The target is a YopX protein domain-containing protein from an unclassified member of the Caudoviricetes, and the sequence used here may be just one domain of it. The binder, a nanobody, is modelled against a site made of strands and neighboring loops.

Target sequence: MTEYTARLEDWGVIDGKNQIFGNVFEDSKGRFDDGQYVKTSPSEQNLHLLEEGDVVHTKNSVYLLGKRQPEYDARLESWYVLPMNSGICGKIQDDKKRRFQDGDVVYTTRVVEGNVEAYKVIRTRNSTYLLGKPYDPSNS

Starting nanobody: QVQLQESGGGLVQAGGSLRLSCAASGNISNINIMGWYRQAPGKEREFVAGIFNGGTNYADSVKGRFTISRDNAKNTVYLQMNSLKPEDTAVYYCAAHDFRRPTTYWGQGTQVTVSS

This is the structural model for those sequences.
Amino acid sequence: MTEYTARLEDWGVIDGKNQIFGNVFEDSKGRFDDGQYVKTSPSEQNLHLLEEGDVVHTKNSVYLLGKRQPEYDARLESWYVLPMNSGICGKIQDDKKRRFQDGDVVYTTRVVEGNVEAYKVIRTRNSTYLLGKPYDPSNS
Amino acid sequence: QVQLQESGGGLVQAGGSLRLSCAASGNISNINIMGWYRQAPGKEREFVAGIFNGGTNYADSVKGRFTISRDNAKNTVYLQMNSLKPEDTAVYYCAAHDFRRPTTYWGQGTQVTVSS
């Protein structure tokens, strides 16, 4: 039986910082609500070798890894939801389908799968998107 | 500070066509996306079509029958509605979206009535 402080879902590795991101669940230290996005403290493990079911030790915690962040076709930054679930507007980045250049303002079709929250992958009729930070008027 | 004026609605027989226009005025330099929504009696407003710099989006119920287009010189968006059906009867609203401020501007609507 492996001891752990919390579980991470939809996780991935942050290159260059030896850290993991994900949505935290069952945090026994009471620091985070279930579903909250976190970036962990650094680990001394080789994070490139991690898989679902592994336990990762960070400076401050021990995490059980659930499912890795799903693959996506592009990322959307400074996004917001259009009226009547008509889609998501945002600045596209890293478009793997090569339809748009980074920074272009795009408008998706309606979301058909996934939670519309920061750092989640959602599916529209035509594509999948990693949602970055939503529009934030305080950064203007 | 963005005003939208729809025109082109009316009464048409099933199978017919109509072309809606939406002229935008005011502070429109930050309007990246324009589109059409509709509301039938007793129903919620629903998306019909949208246009942005990189393409167009359509609701499933109108794809292949409706075409959205834009005349940037006139700041006008058009909805060409072909093969009209009675279920297309609704008030059609033009909408404009300002990406820098997630604000939707709405027109007052234009009635489209499709009779059998």
């Amino acid at each position: 039986m492996t001891e752990y402080t919390a579980r991470l879902e939809d996780w991935g590795v942050i290159d260059g910082k030896n850290q993991i991101f994900g949505n935290v669940f069952e945090d026994s230290k009471g620091r985070f609500d279930d579903g909250q996005y976190v970036k962990t403290s650094p680990s001394e493990q080789n994070l490139h070798l991690l898989e679902e079911g592994d336990v990762v030790h960070t400076k401050n915690s021990v995490y059980l890894l659930g499912k890795r962040q799903p693959e996506y076709d592009a990322r959307l930054e400074s996004w917001y939801v259009l009226p009547m679930n008509s889609g998501i507007c945002g600045k596209i980045q890293d478009d793997k389908k090569r339809r748009f250049q980074d920074g272009d303002v795009v408008y998706t079709t309606r979301v058909v799968e996934g939670n519309v929250e920061a750092y989640k992958v959602i599916r529209t009729r035509n594509s999948t998107y990693l949602l970055g930070k939503p529009y934030d008027p305080s950064n203007s | 500070q963005v005003q939208l004026q729809e025109s082109g609605g009316g009464l048409v027989q099933a199978g017919g066509s109509l072309r809606l226009s939406c002229a935008a005025s005011g502070n429109i330099s930050n309007i990246n996306i324009m589109g059409w929504y509709r509301q039938a009696p007793g129903k919620e407003r629903e998306f019909v079509a949208g246009i942005f710099n990189g393409g167009t989006n359509y609701a499933d119920s109108v794809k292949g029958r409706f075409t959205i287009s834009r005349d940037n010189a006139k700041n006008t968006v058009y909805l060409q509605m072909n093969s009209l059906k009675p279920e297309d009867t609704a008030v059609y609203y033009c909408a404009a979206h300002d990406f820098r401020r997630p604000t939707t501007y709405w027109g007052q609507g234009t009635q489209v009535t499709v009779s059998s």

Numbering runs sequentially along each chain, without an antibody scheme. The target's strands supply Tyr80, Leu82, Ser86, Cys89, Val105 and Tyr107, and its loops add Pro83, Met84, Thr108, Thr109, Arg110, Arg125 and Tyr135. All structures and binding outcomes here come from calculation, and none has been measured. Every mutation is in the nanobody, and each step is made from, and compared with, the best design so far.

What happens when p.Asn57Ser in CDR2 is combined with p.Phe99Arg in CDR3?

Computed binding goes down sharply, and the starting design stays. In that design, binder Asn57 hydrogen-bonds to the backbone of target Tyr107 and Thr108, while binder Phe99 rests against target Val105. A shorter serine may miss that backbone, and arginine may suit the nonpolar valine poorly, but the variant cannot be placed reliably enough to tell.

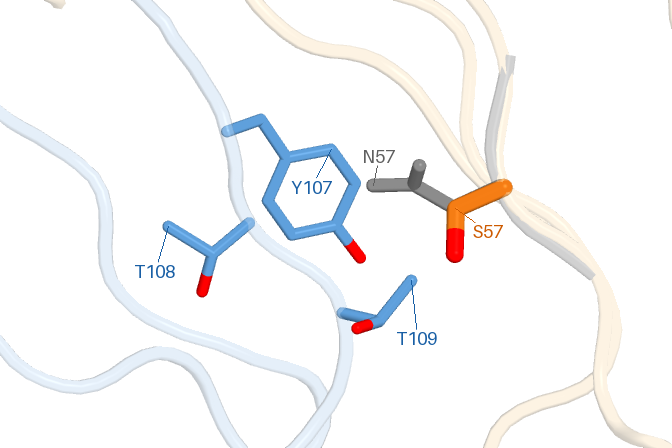
The p.Asn57Ser variant is overlaid on the earlier pose, with the old side chain gray, the new one orange, and target Tyr107, Thr108 and Thr109 blue. These views use one predicted model apiece and draw its polar contacts as dashes; the text counts only contacts that most of the models share.

How does p.Asn57Thr fare alongside p.Phe99Arg?

This pair is also strongly disfavored by the calculation and is dropped, with no dependable bound structure. The shared arginine is a natural suspect, but both steps also remove binder Asn57, so neither position can be blamed alone.

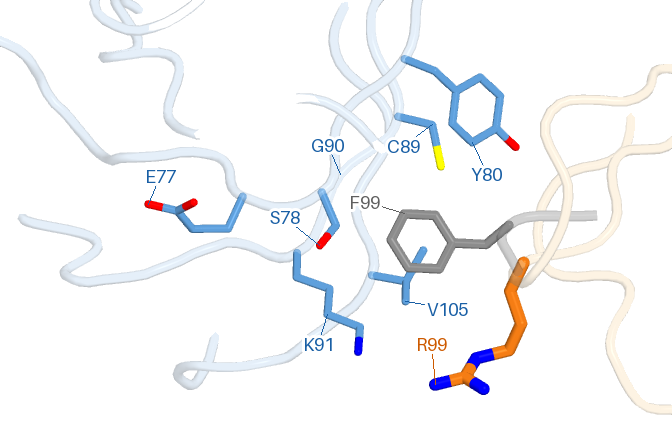
The p.Phe99Arg variant is overlaid on the earlier pose, near target Tyr80, Cys89, Lys91 and Val105.

What does p.His97Asn in CDR3 do?

It is predicted to weaken binding and is not kept. Binder His97 lies against target Leu82 and Pro83. The smaller asparagine may cover that nonpolar patch less well in this design, although its contacts are uncertain.

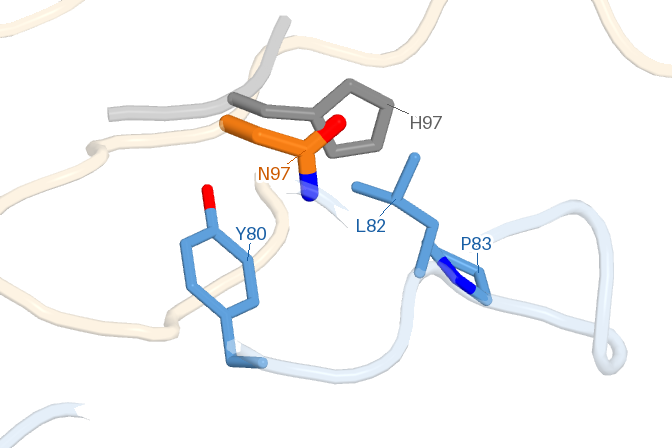
The mutation p.His97Asn appears with target Tyr80, Leu82 and Pro83.

What follows from p.Pro102Ala in CDR3?

Computed binding goes up, making this the best design so far. Alanine touches target Tyr80 and Tyr135, as proline does. Hydrogen bonds from binder Asn57 to target Tyr107 and from binder Asp98 to target Tyr80 disappear, so the contacts do not explain the gain. Removing proline's ring may let the loop settle more comfortably.

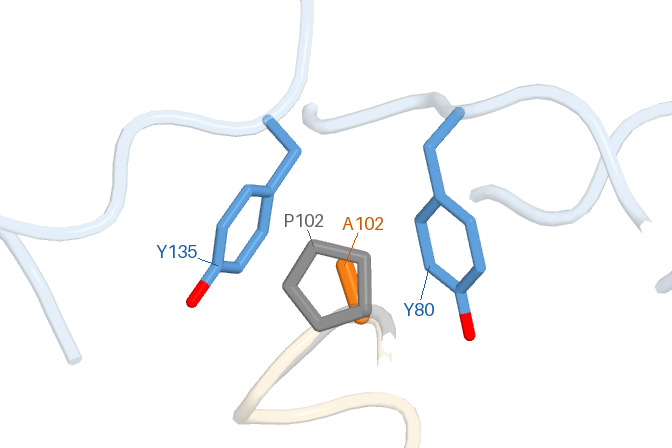
The mutation p.Pro102Ala is shown beside target Tyr80 and Tyr135.

How does the design respond to p.Ile33Trp in CDR1 together with p.Asn57Asp?

It is expected to be a stronger binder, and both mutations are carried forward. Binder Ile33 contacts target Cys89 and Tyr107, whereas the larger tryptophan contacts Leu82 and Tyr107. Binder Asp57 stays against target Thr109, trades a hydrogen bond to the Thr108 backbone for one to the Arg110 backbone, and forms salt bridges with target Arg110 and Arg125.

The nanobody also shifts, and its Phe52 leaves target Phe100 and Val106 for Thr108 and Thr109. A broad ring on a nonpolar patch and an acid beside arginines both make chemical sense, but their contributions are not separated here.

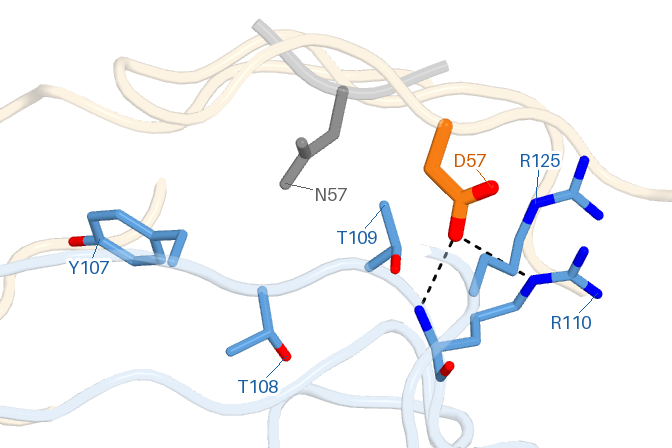
The mutation p.Asn57Asp is drawn with target Tyr107, Thr108, Thr109, Arg110 and Arg125.

What comes of pairing p.Asn53Tyr with p.Gly54Ala in CDR2?

Computed binding stays about the same, and the pair is not adopted. Binder position 53 exchanges a hydrogen bond to the backbone of target Val105 for packing against target Phe100, perhaps an even trade. Binder Ala54, like the glycine, only grazes target Phe100 and Tyr107.

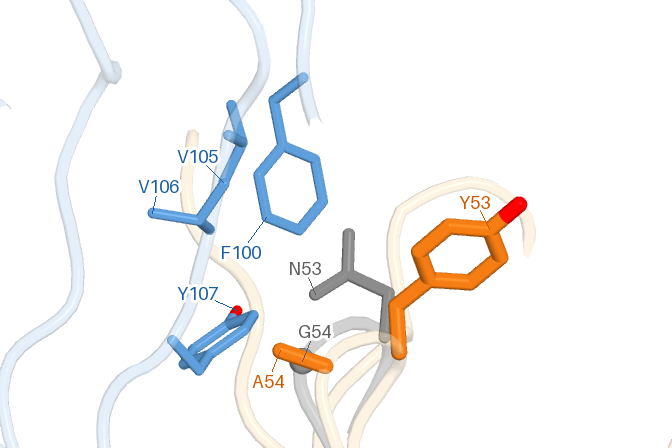
The mutations p.Asn53Tyr and p.Gly54Ala appear with target Phe100, Val105, Val106 and Tyr107.

What about p.Asn53Ile alone?

The calculation shows little preference, so binder Asn53 remains. Isoleucine gives up the hydrogen bond to target Val105 and merely brushes target Phe100, which suggests that this bond contributes little.

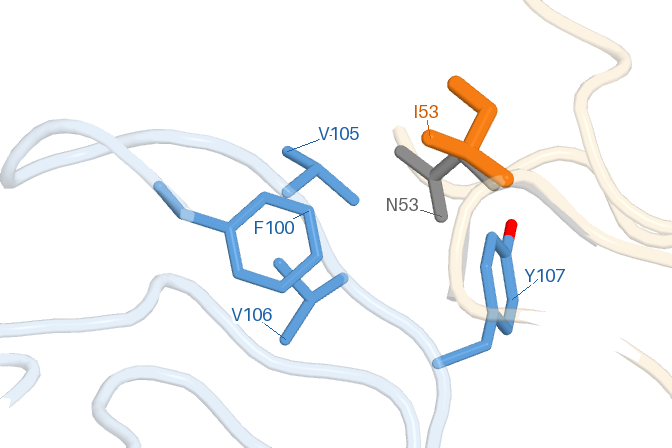
The mutation p.Asn53Ile is shown near target Phe100, Val105, Val106 and Tyr107.

What is the effect of p.His97Arg?

It is predicted to weaken binding greatly and is discarded. Binder His97 now sits against target Leu82, Pro83 and Tyr107. A long, charged side chain may be hard to fit among these uncharged residues, but the variant yields no trustworthy pose to confirm this.

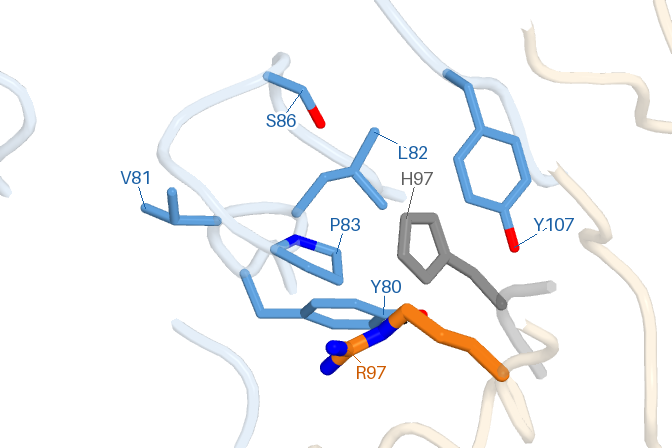
The mutation p.His97Arg is drawn with target Tyr80, Leu82, Pro83, Ser86 and Tyr107.

How do p.Asn32Arg in CDR1 and p.Ala102Ile perform together?

Predicted binding is essentially unchanged, and neither is kept. Binder Arg32 only skims target Val105 and Tyr107, while binder Ile102 meets the same target residues as alanine, Tyr80 and Tyr135. The added bulk seems to be tolerated without adding anything useful.

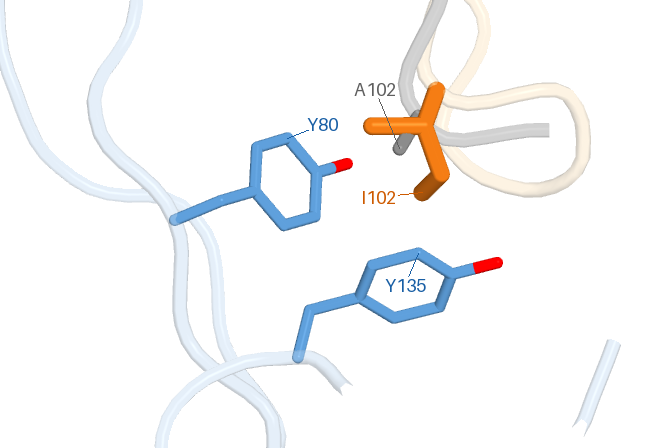
The mutation p.Ala102Ile appears beside target Tyr80 and Tyr135.

Where does p.Asn32Ser leave the design?

Computed binding holds roughly level, and the best design so far stands. Both side chains make only glancing contact with target Tyr107, consistent with a position at the edge of the interface.

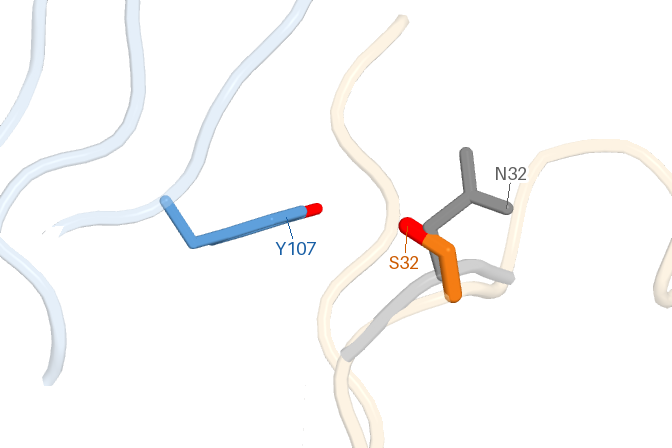
The mutation p.Asn32Ser is shown with target Tyr107.

What happens with p.Asp57Asn plus p.Asp98Asn in CDR3?

The result is expected to be a much weaker binder, so both aspartates stay. Binder position 57 loses its salt bridges to target Arg110 and Arg125, and the nanobody adopts a different pose, with its Asn57 against target Tyr107. Binder Asp98 scarcely reaches target Tyr80, and Asn98 has no consistent contact. The lost charge at position 57 is the likelier cause, though it is not tested alone.

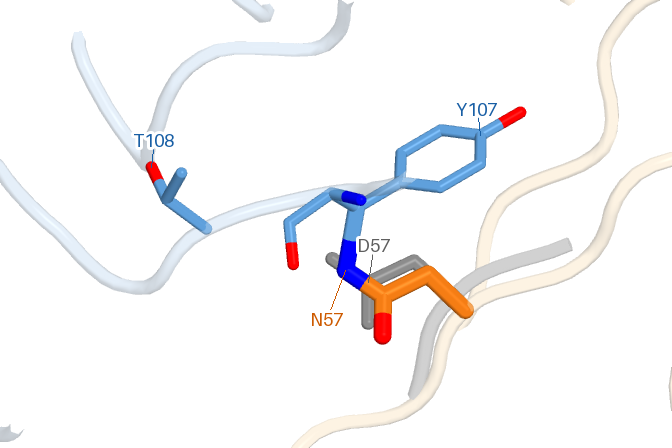
The mutation p.Asp57Asn appears with target Tyr107 and Thr108, with the old binder overlaid on the new pose.

How does p.Phe52Ile in CDR2 fare?

Computed binding goes down steeply, and phenylalanine is retained. Its ring spans target Tyr107, Thr108 and Thr109, whereas isoleucine reaches only Tyr107. Target Arg110 also loses its packing with binder Phe47, its salt bridge with binder Asp57 and its hydrogen bond with the backbone of binder Tyr58. The ring therefore seems to help seat this whole region.

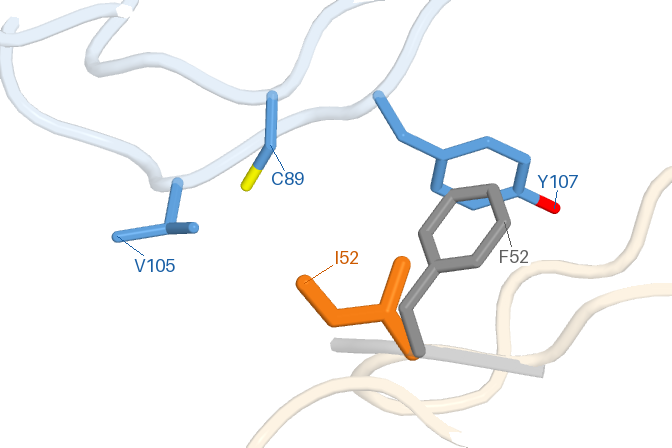
The mutation p.Phe52Ile appears with target Cys89, Val105 and Tyr107, with the old binder overlaid on the new pose.

What results from combining p.Asn32Gly with p.His97Asn?

The pair is favored by the calculation and gives the best design so far. Binder Gly32 still only grazes target Tyr107. Binder Asn97 gives up histidine's contact with target Pro83, keeps Leu82 and Tyr107, and now lies against Tyr80. It also hydrogen-bonds to both of these target tyrosines, and its backbone bonds to Tyr107.

A compact amide that both donates and accepts hydrogen bonds plausibly suits these tyrosines. Yet p.His97Asn alone is disfavored in the starting design, so any benefit probably depends on its surroundings, whether binder Gly32 or the mutations and pose shift acquired in between.

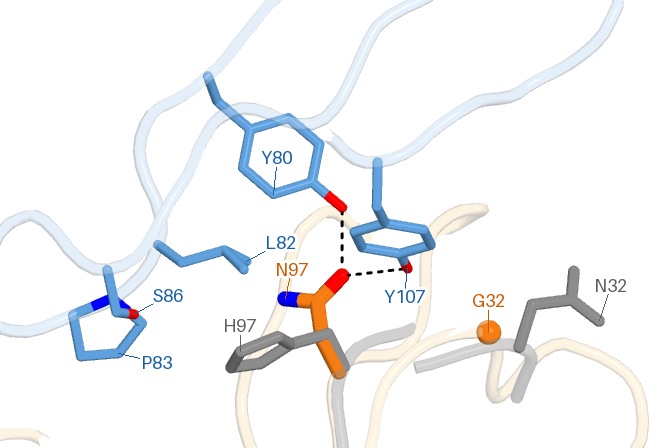
The mutations p.His97Asn and p.Asn32Gly are drawn with target Tyr80, Leu82, Pro83, Ser86 and Tyr107.

What do p.Tyr58Phe in CDR2 and p.Thr104Asp in CDR3 do together?

They leave computed binding about where it is and are not carried forward. Binder position 58 bonds to target Arg110 through its backbone, which needs no tyrosine hydroxyl. Binder Asp104 rests on target Pro83, as threonine does.

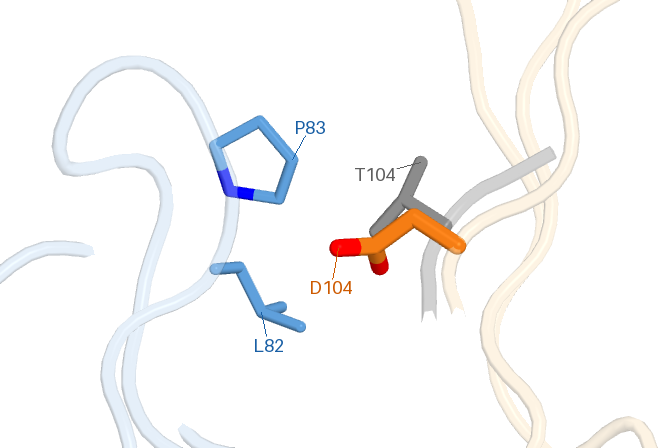
The mutation p.Thr104Asp is shown near target Leu82 and Pro83.

How does the calculation treat p.Tyr58Trp?

It predicts about the same binding, so binder Tyr58 stays. The backbone hydrogen bond to target Arg110 persists, and the larger ring gains contact with target Arg125 to no evident benefit.

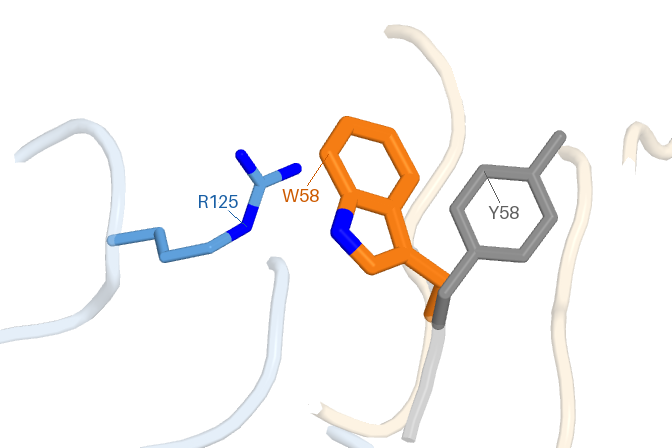
The mutation p.Tyr58Trp appears beside target Arg125.

The best design overall carries p.Asn32Gly, p.Ile33Trp, p.Asn57Asp, p.His97Asn and p.Pro102Ala. It is expected to be a much stronger binder than the starting nanobody, and its interface is predicted with moderate confidence.

Final nanobody: QVQLQESGGGLVQAGGSLRLSCAASGNISNIGWMGWYRQAPGKEREFVAGIFNGGTDYADSVKGRFTISRDNAKNTVYLQMNSLKPEDTAVYYCAANDFRRATTYWGQGTQVTVSS

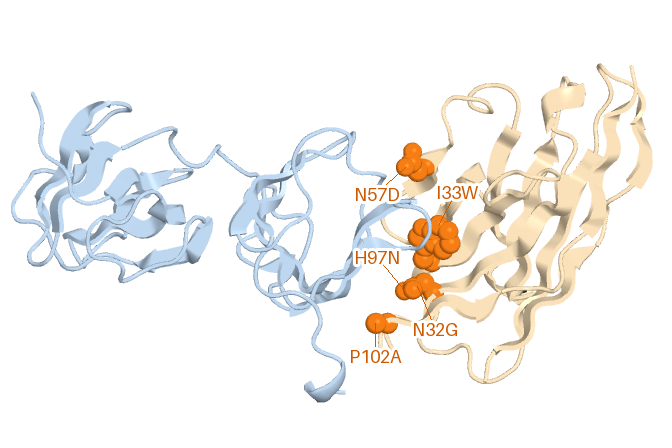
The whole final complex shows the target in pale blue and the binder in pale orange, with side chains that differ from the start as orange spheres.

Along the target stretch from Tyr107 to Arg110, the predictions favor an aromatic ring at binder position 52 and an acid at 57, with binder Phe47 and Asp60 also engaging target Arg110. Around target Tyr80, Leu82 and Tyr107, they favor a combination of a large aromatic at binder position 33 and a compact hydrogen-bonding residue at 97, though each arrives with a partner mutation. Alanine is preferred to proline at binder position 102. Binder framework residues Tyr37, Arg45 and Trp106 cover the patch formed by target Pro83, Met84 and Ser86, but are untested.

The predictions argue against isoleucine at binder position 52, arginine at 97, removing the acids at 57 and 98 together, and pairing arginine at 99 with serine or threonine at 57. They are largely indifferent to the substitutions tried at binder positions 53, 54, 58 and 104, and to serine or arginine at 32.